Nanobody swaps against a Flavobacterium DKNYY family protein

The target is a DKNYY family protein from an unclassified Flavobacterium, possibly a single domain of it: MKYITILVFLFGLNMFAQDSIVMKQSKSVMFSNWYVFYADSTFKHYFQTDDGQMWFGVGNYEDKGRKRILKFKDPDLNFKWIVKAHYESNFERILTRKKSRFKSKDYYHTSRRKFVYFEPVKKQ

The starting binder is a nanobody, numbered sequentially rather than by an antibody scheme: EVQLVESGGGLVQAGGSLRLSCAASGSTLSDNFNRWYRQAPGKQRELVASIDFSGDTEYVDSVKGRFTISRDNAENTLYLQMNSLKPEDTAVYYCWDFKITEEPEFYWGQGTQVTVSS

All structures and changes in binding described here come from computation, not from measurement.

Trial 1. T101S and E103D shorten or trim neighboring side chains in the binder's CDR3. T101 hydrogen-bonds through its backbone to target W34, and E103 forms a salt bridge with target K44. The pair is favored by the calculation and becomes the running best. S101 and D103 keep both interactions, and binder E102 gains a backbone hydrogen bond to K44. The smaller residues may let the loop settle against the target's strands, though neither swap can be credited alone.

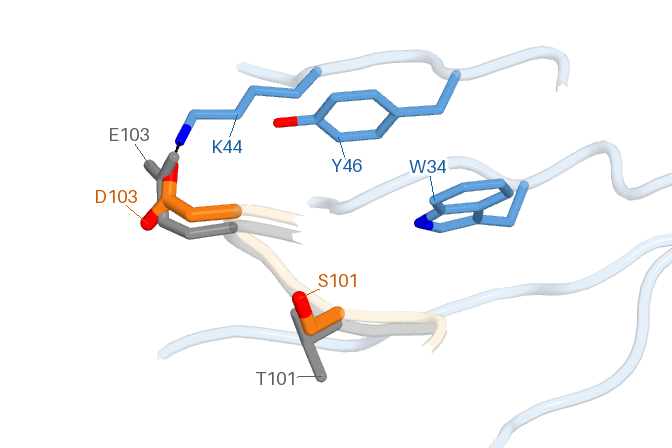
T101S and E103D beside target W34, K44 and Y46, with old side chains in gray, new ones in orange and target residues in blue. In every panel, a dashed line is a polar contact in that particular model; the text counts only contacts that most of the models share.

Trial 2. P104E replaces a CDR3 proline that nestles against target W34, Y46 and M54. The calculation strongly disfavors it, and the proline stays. The variant has no dependable modelled position on the target. Glutamate probably suits this aromatic and sulfur-containing patch poorly, and it also gives up the ring that restrains the loop's backbone.

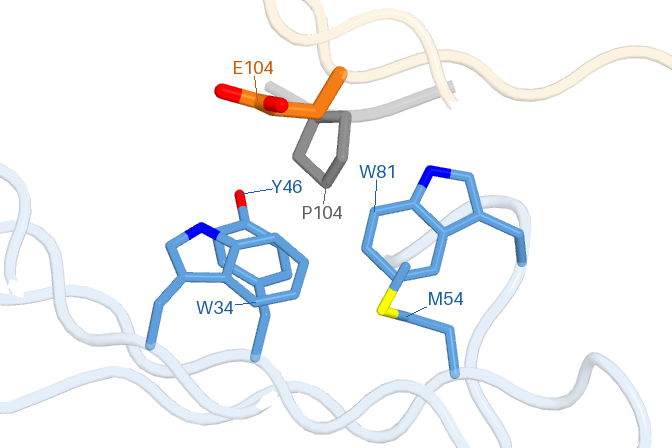
P104E laid onto the earlier design's pose, with target W34, Y46, M54 and W81.

Trial 3. D103Y and P104T together change the CDR3 aspartate paired with target K44 and the proline resting on target W34, Y46 and M54. This combination is heavily disfavored and is dropped. Again the binder cannot be placed reliably. Tyrosine cannot form the salt bridge and threonine lacks proline's ring, so either loss could be responsible.

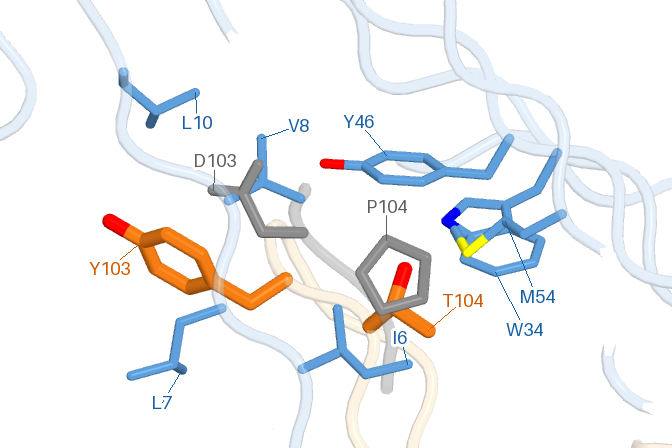
D103Y and P104T, with target W34, Y46 and M54 and the I6 to L10 region.

Trial 4. F53S puts a small hydroxyl side chain in CDR2, where a phenylalanine leans on target K24. The swap is favored by the calculation and joins the running best. S53 makes no lasting contact with the target, but binder R35 picks up a hydrogen bond to target Q48. A bulky ring may be unnecessary beside the lysine, although the contacts do not clearly explain the gain.

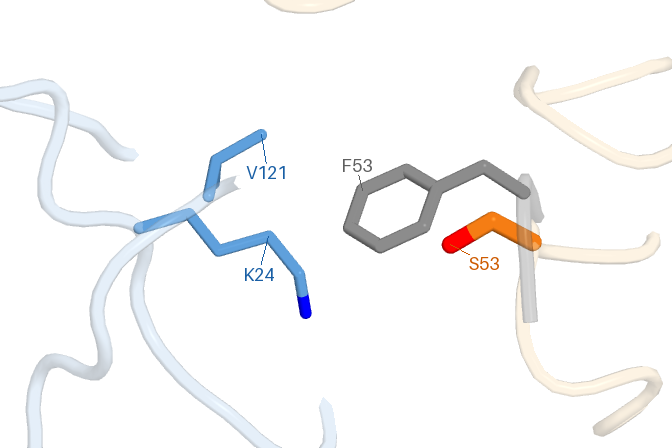
F53S with target K24 and V121.

Trial 5. P104G removes the side chain of the CDR3 proline that touches target W34, Y46 and M54. The calculation disfavors it by a wide margin, so the running best is unchanged. No trustworthy binding arrangement emerges. Because glycine brings neither charge nor bulk, the trouble at this position probably lies in losing proline itself, with its nonpolar surface and its backbone restraint.

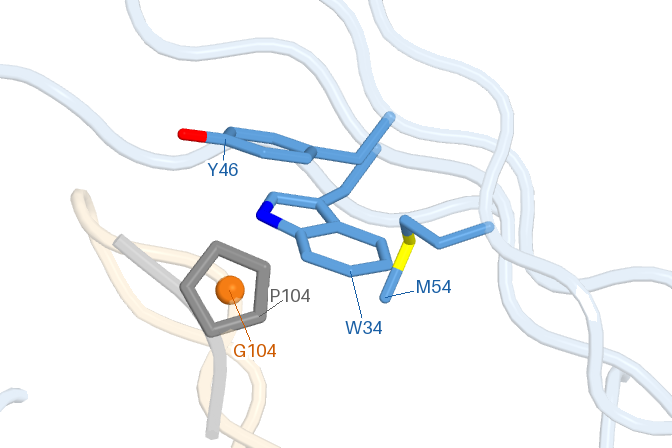
P104G with target W34, Y46 and M54.

Trial 6. K99R exchanges one positive side chain for another in CDR3, where K99 lies against Q124, the last residue of the target sequence. The calculation is essentially indifferent, and K99 is retained. Arginine touches Q124 as well, suggesting that either long basic residue serves here. The hydrogen bond from binder R35 to target Q48 disappears with little apparent cost.

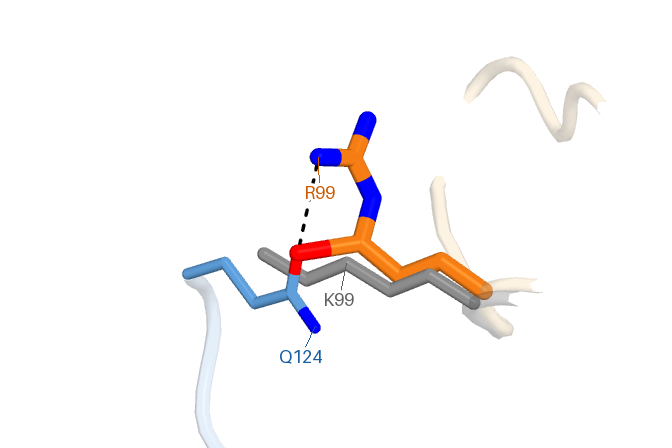
K99R with target Q124.

Trial 7. D52N turns a CDR2 carboxylate that sits against target V29 into an amide. Favored by the calculation, it is carried forward. N52 keeps the V29 contact and adds a hydrogen bond to the backbone of target S28. Binder F33 now reaches S28 and binder S50 reaches target M30, while the bond from binder R35 to target Q48 lapses. Unlike aspartate, asparagine can donate a hydrogen bond, and a neutral group likely sits more comfortably beside valine.

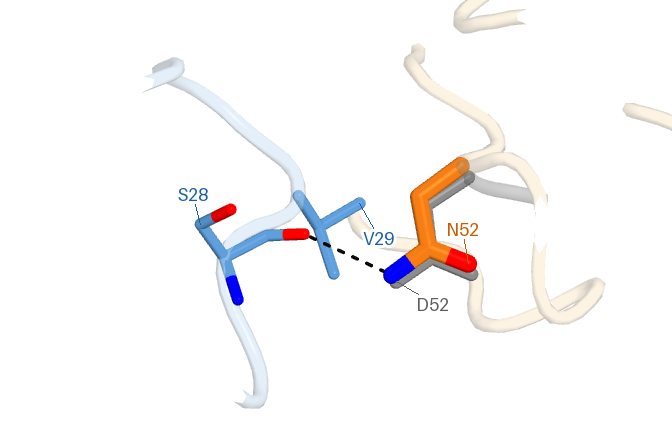
D52N with target S28 and V29.

Trial 8. F98W and S101A alter CDR3 at the phenylalanine lying on target W34 and M54 and the serine whose backbone bonds to W34. The pair is strongly disfavored by the calculation and is set aside. The model finds no credible placement for it. The larger indole may crowd the site, or the loop may miss the hydroxyl at 101, and this trial cannot tell the two apart.

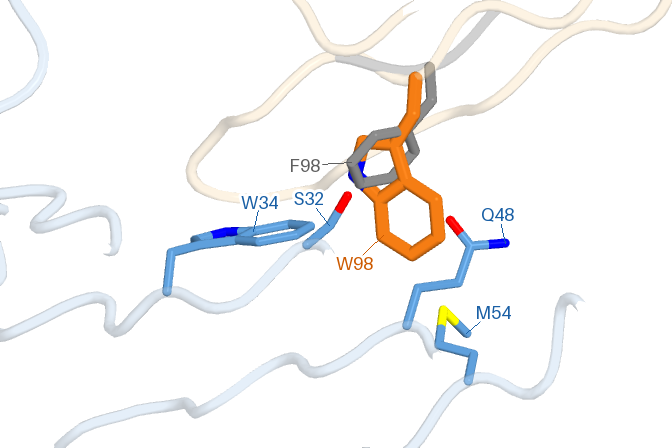
F98W, one of the two swaps in this trial, with target S32, W34, Q48 and M54.

Trial 9. E102D and F106L both shrink CDR3 residues. E102 hydrogen-bonds to target S20, touches S20 and V36, pairs with K123, and bonds through its backbone to K44 and Y46. F106 rests on target M54. The calculation disfavors the pair, and neither swap is kept. D102 retains the hydrogen bonds but loses the K123 salt bridge, while L106 leaves M54 and only grazes target Q48. The salt bridge from binder D103 to K44 and the contact of binder S50 with target M30 also go. Shorter reach is a plausible cause.

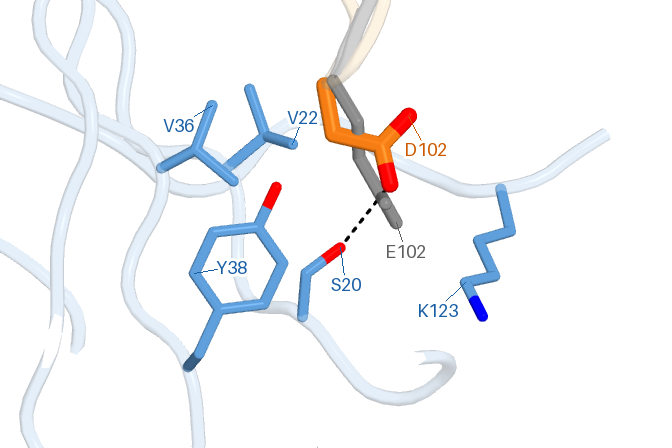
E102D, one of the two swaps in this trial, with target S20, V22, V36, Y38 and K123.

Trial 10. F106Q places a polar amide at the CDR3 position where phenylalanine meets target M54. It is neither favored nor disfavored to any real degree, and the running best keeps F106. Q106 merely brushes target Q48 and G52, and binder F98 gains contact with Q48. The ring at 106 thus seems dispensable. That points toward E102D as the costlier swap in trial 9, although leucine is not tested alone.

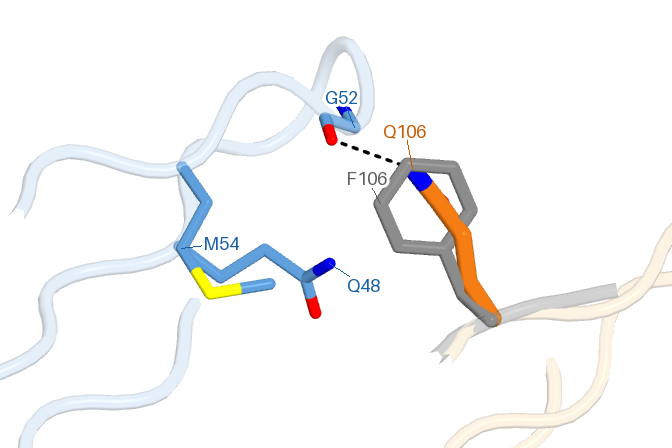
F106Q with target Q48, G52 and M54.

Trial 11. D56E lengthens a CDR2 aspartate that only skims target V29, and I100Y enlarges a CDR3 isoleucine seated against target K24, S32 and W34. Together they are sharply disfavored, and the running best stands. E56 meets target K27, and Y100 keeps isoleucine's partners while touching target V121 and hydrogen-bonding to S28. Binder F33 shifts from target S28 to F31, however, and binder S50 and N52 lose their packing against target M30 and V29. The new contacts appear to come at the expense of the fit along this target loop, with either swap a possible cause.

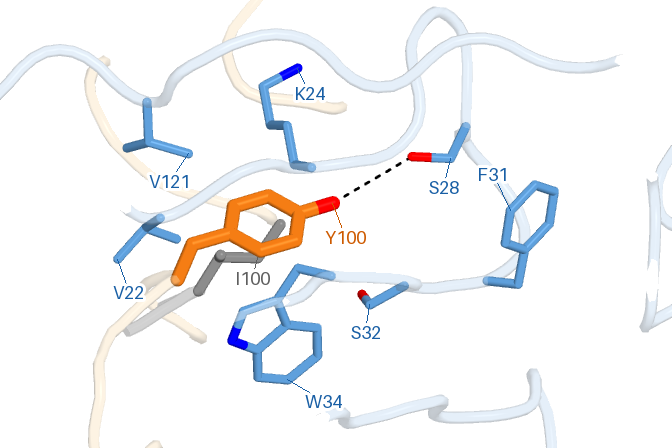
I100Y, one of the two swaps in this trial, with target K24, S28, S32, W34 and V121.

Trial 12. F98L substitutes an aliphatic side chain for the CDR3 ring that lies on target W34 and M54. The calculation shows no real preference, so F98 remains. Leucine still touches W34 and trades M54 for target Q48, while binder R35 loses a hydrogen bond to the backbone of target M30. A moderately sized nonpolar residue seems sufficient here, aromatic or not.

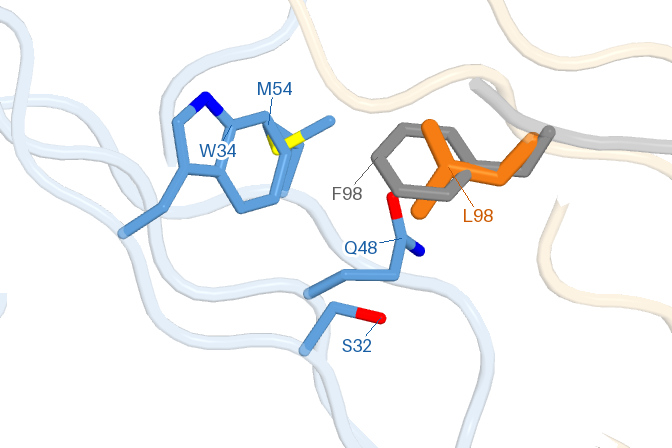
F98L with target S32, W34, Q48 and M54.

Trial 13. E58V changes a CDR2 glutamate that runs alongside target V29 and M30. The swap is disfavored by the calculation and is discarded. Valine touches the same residues, but framework L47 of the binder loses contact with target D50, and binder S50 with M30. Although valine looks a natural match for nonpolar partners, its short, branched shape may support the surrounding fit less well than glutamate's flexible chain.

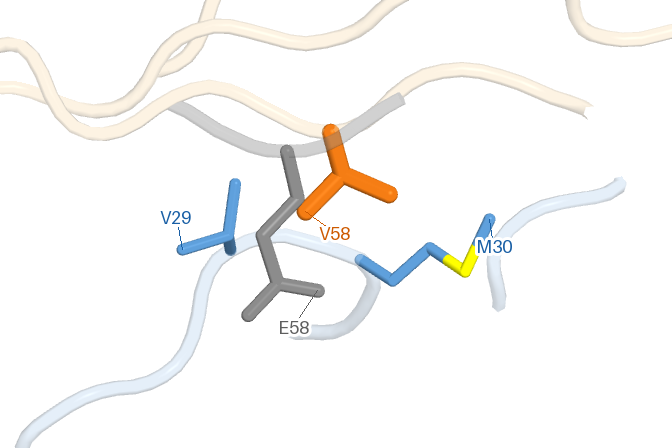
E58V with target V29 and M30.

Trial 14. S101K introduces a long, charged side chain at the CDR3 serine whose backbone bonds to target W34. The calculation disfavors it, leaving S101 in place. The W34 bond survives, and binder E102 gains contact with target Y38, but E102 loses its backbone bond to target K44 and binder F106 comes away from target M54. Lysine probably shifts the loop, so this side chain can matter even though the contact belongs to the backbone.

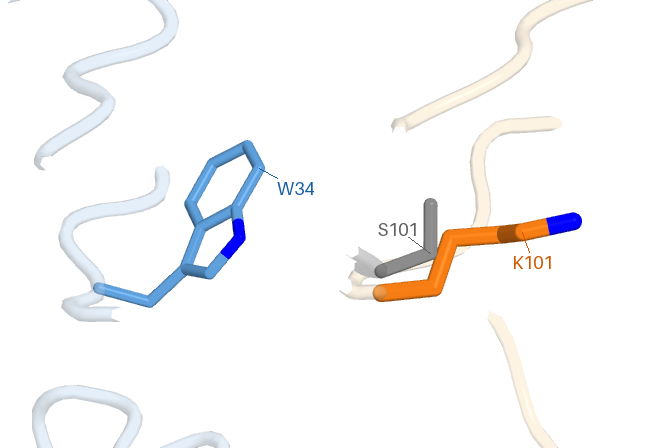
S101K with target W34.

Trial 15. R35S shortens a CDR1 arginine that hydrogen-bonds to the backbone of target M30 and T49, and Y59W enlarges a CDR2 tyrosine in glancing contact with M30. The pair is strongly disfavored and is not adopted. The binder's position becomes too uncertain to read new contacts. Serine is too short to span the two target segments as arginine does, which makes R35S the likelier cause, but tryptophan's bulk cannot be excluded.

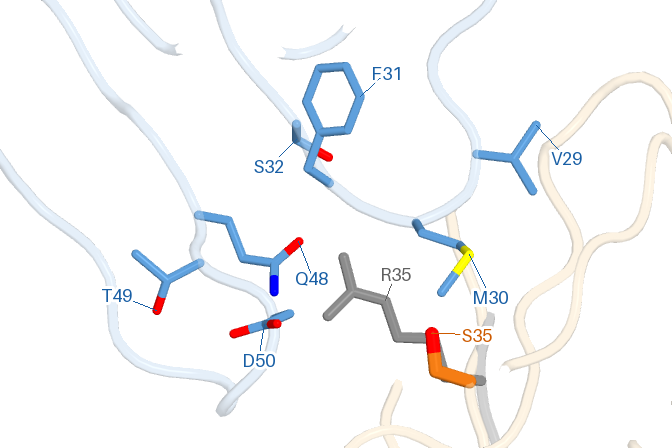
R35S, one of the two swaps in this trial, with target M30, Q48, T49 and D50.

Trial 16. F33N replaces a CDR1 ring lying against target S28, V29 and S32, and S54D adds a charge at a CDR2 serine with no consistent target partner. The calculation favors the pair, which enters the running best. N33 hydrogen-bonds to S32, D54 forms a salt bridge with target K24, and binder S53 now hydrogen-bonds to K24 too. These polar pairings apparently outweigh D54's closeness to the like-charged target E119 and the loss of binder R35's bond to the target M30 backbone. Each swap's share is unknown.

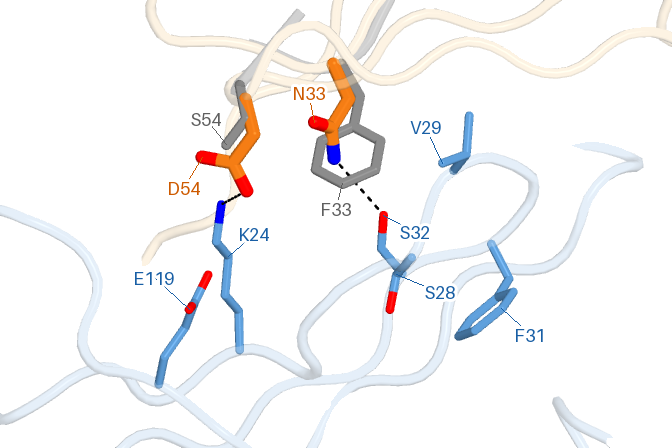
F33N and S54D with target K24, S28, V29, S32 and E119.

Trial 17. I100L moves the branch point of the CDR3 side chain that touches target K24, S32 and W34. It is disfavored by the calculation, and isoleucine stays. Leucine keeps K24 and W34 but misses S32, and binder Y37 loses contact with target D51. Since the two residues are equal in size and similarly nonpolar, shape is the likely difference.

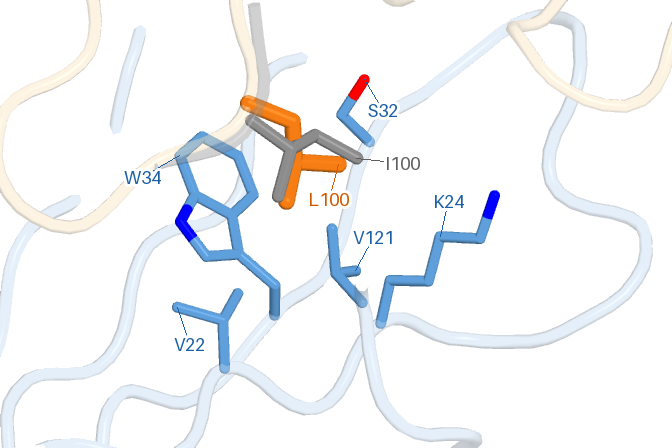
I100L with target V22, K24, S32, W34 and V121.

The best design overall comes from trial 16 and carries F33N, D52N, F53S, S54D, T101S and E103D. It is strongly favored over the start by the calculation, and its interface is predicted with confidence.

Its sequence is: EVQLVESGGGLVQAGGSLRLSCAASGSTLSDNNNRWYRQAPGKQRELVASINSDGDTEYVDSVKGRFTISRDNAENTLYLQMNSLKPEDTAVYYCWDFKISEDPEFYWGQGTQVTVSS

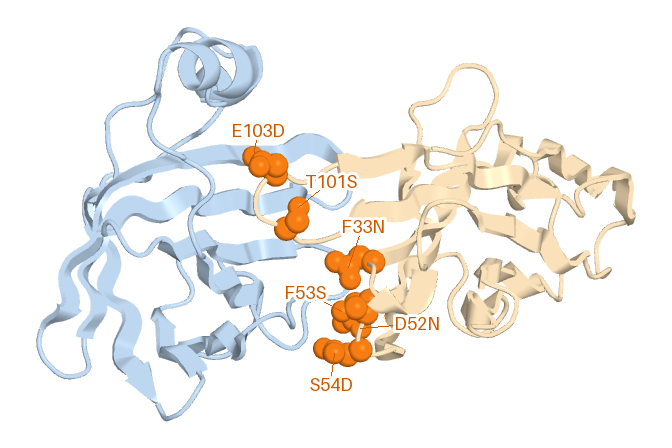
The whole final complex, with the target in pale blue, the binder in pale orange and the side chains that differ from the start as orange spheres.

Against this target, the predictions favor a CDR3 that hydrogen-bonds through its backbone to target W34, K44 and Y46 and covers the patch formed by W34, Y46 and M54. On the binder, that means proline at 104, isoleucine at 100, a small residue such as serine at 101, and phenylalanine or leucine at 98. It also means keeping the long glutamate at 102, which bonds to target S20 and Y38, and an acid at 103 for target K44. Binder positions 99 and 106 appear more forgiving.

In CDR1 and CDR2, the predictions favor compact polar side chains: N33 for target S32, N52 for the target S28 backbone, and S53 and D54 for target K24. Binder R35, Y37, L47, S50 and E58 complete the modelled hold on the target segments around V29 and M30 and around T49 to D51. The changes to avoid are replacing P104, placing leucine at 100, lysine at 101 or valine at 58, and, on the weaker evidence of paired swaps, shortening R35 or E102 or putting larger aromatic rings at 98 or 100.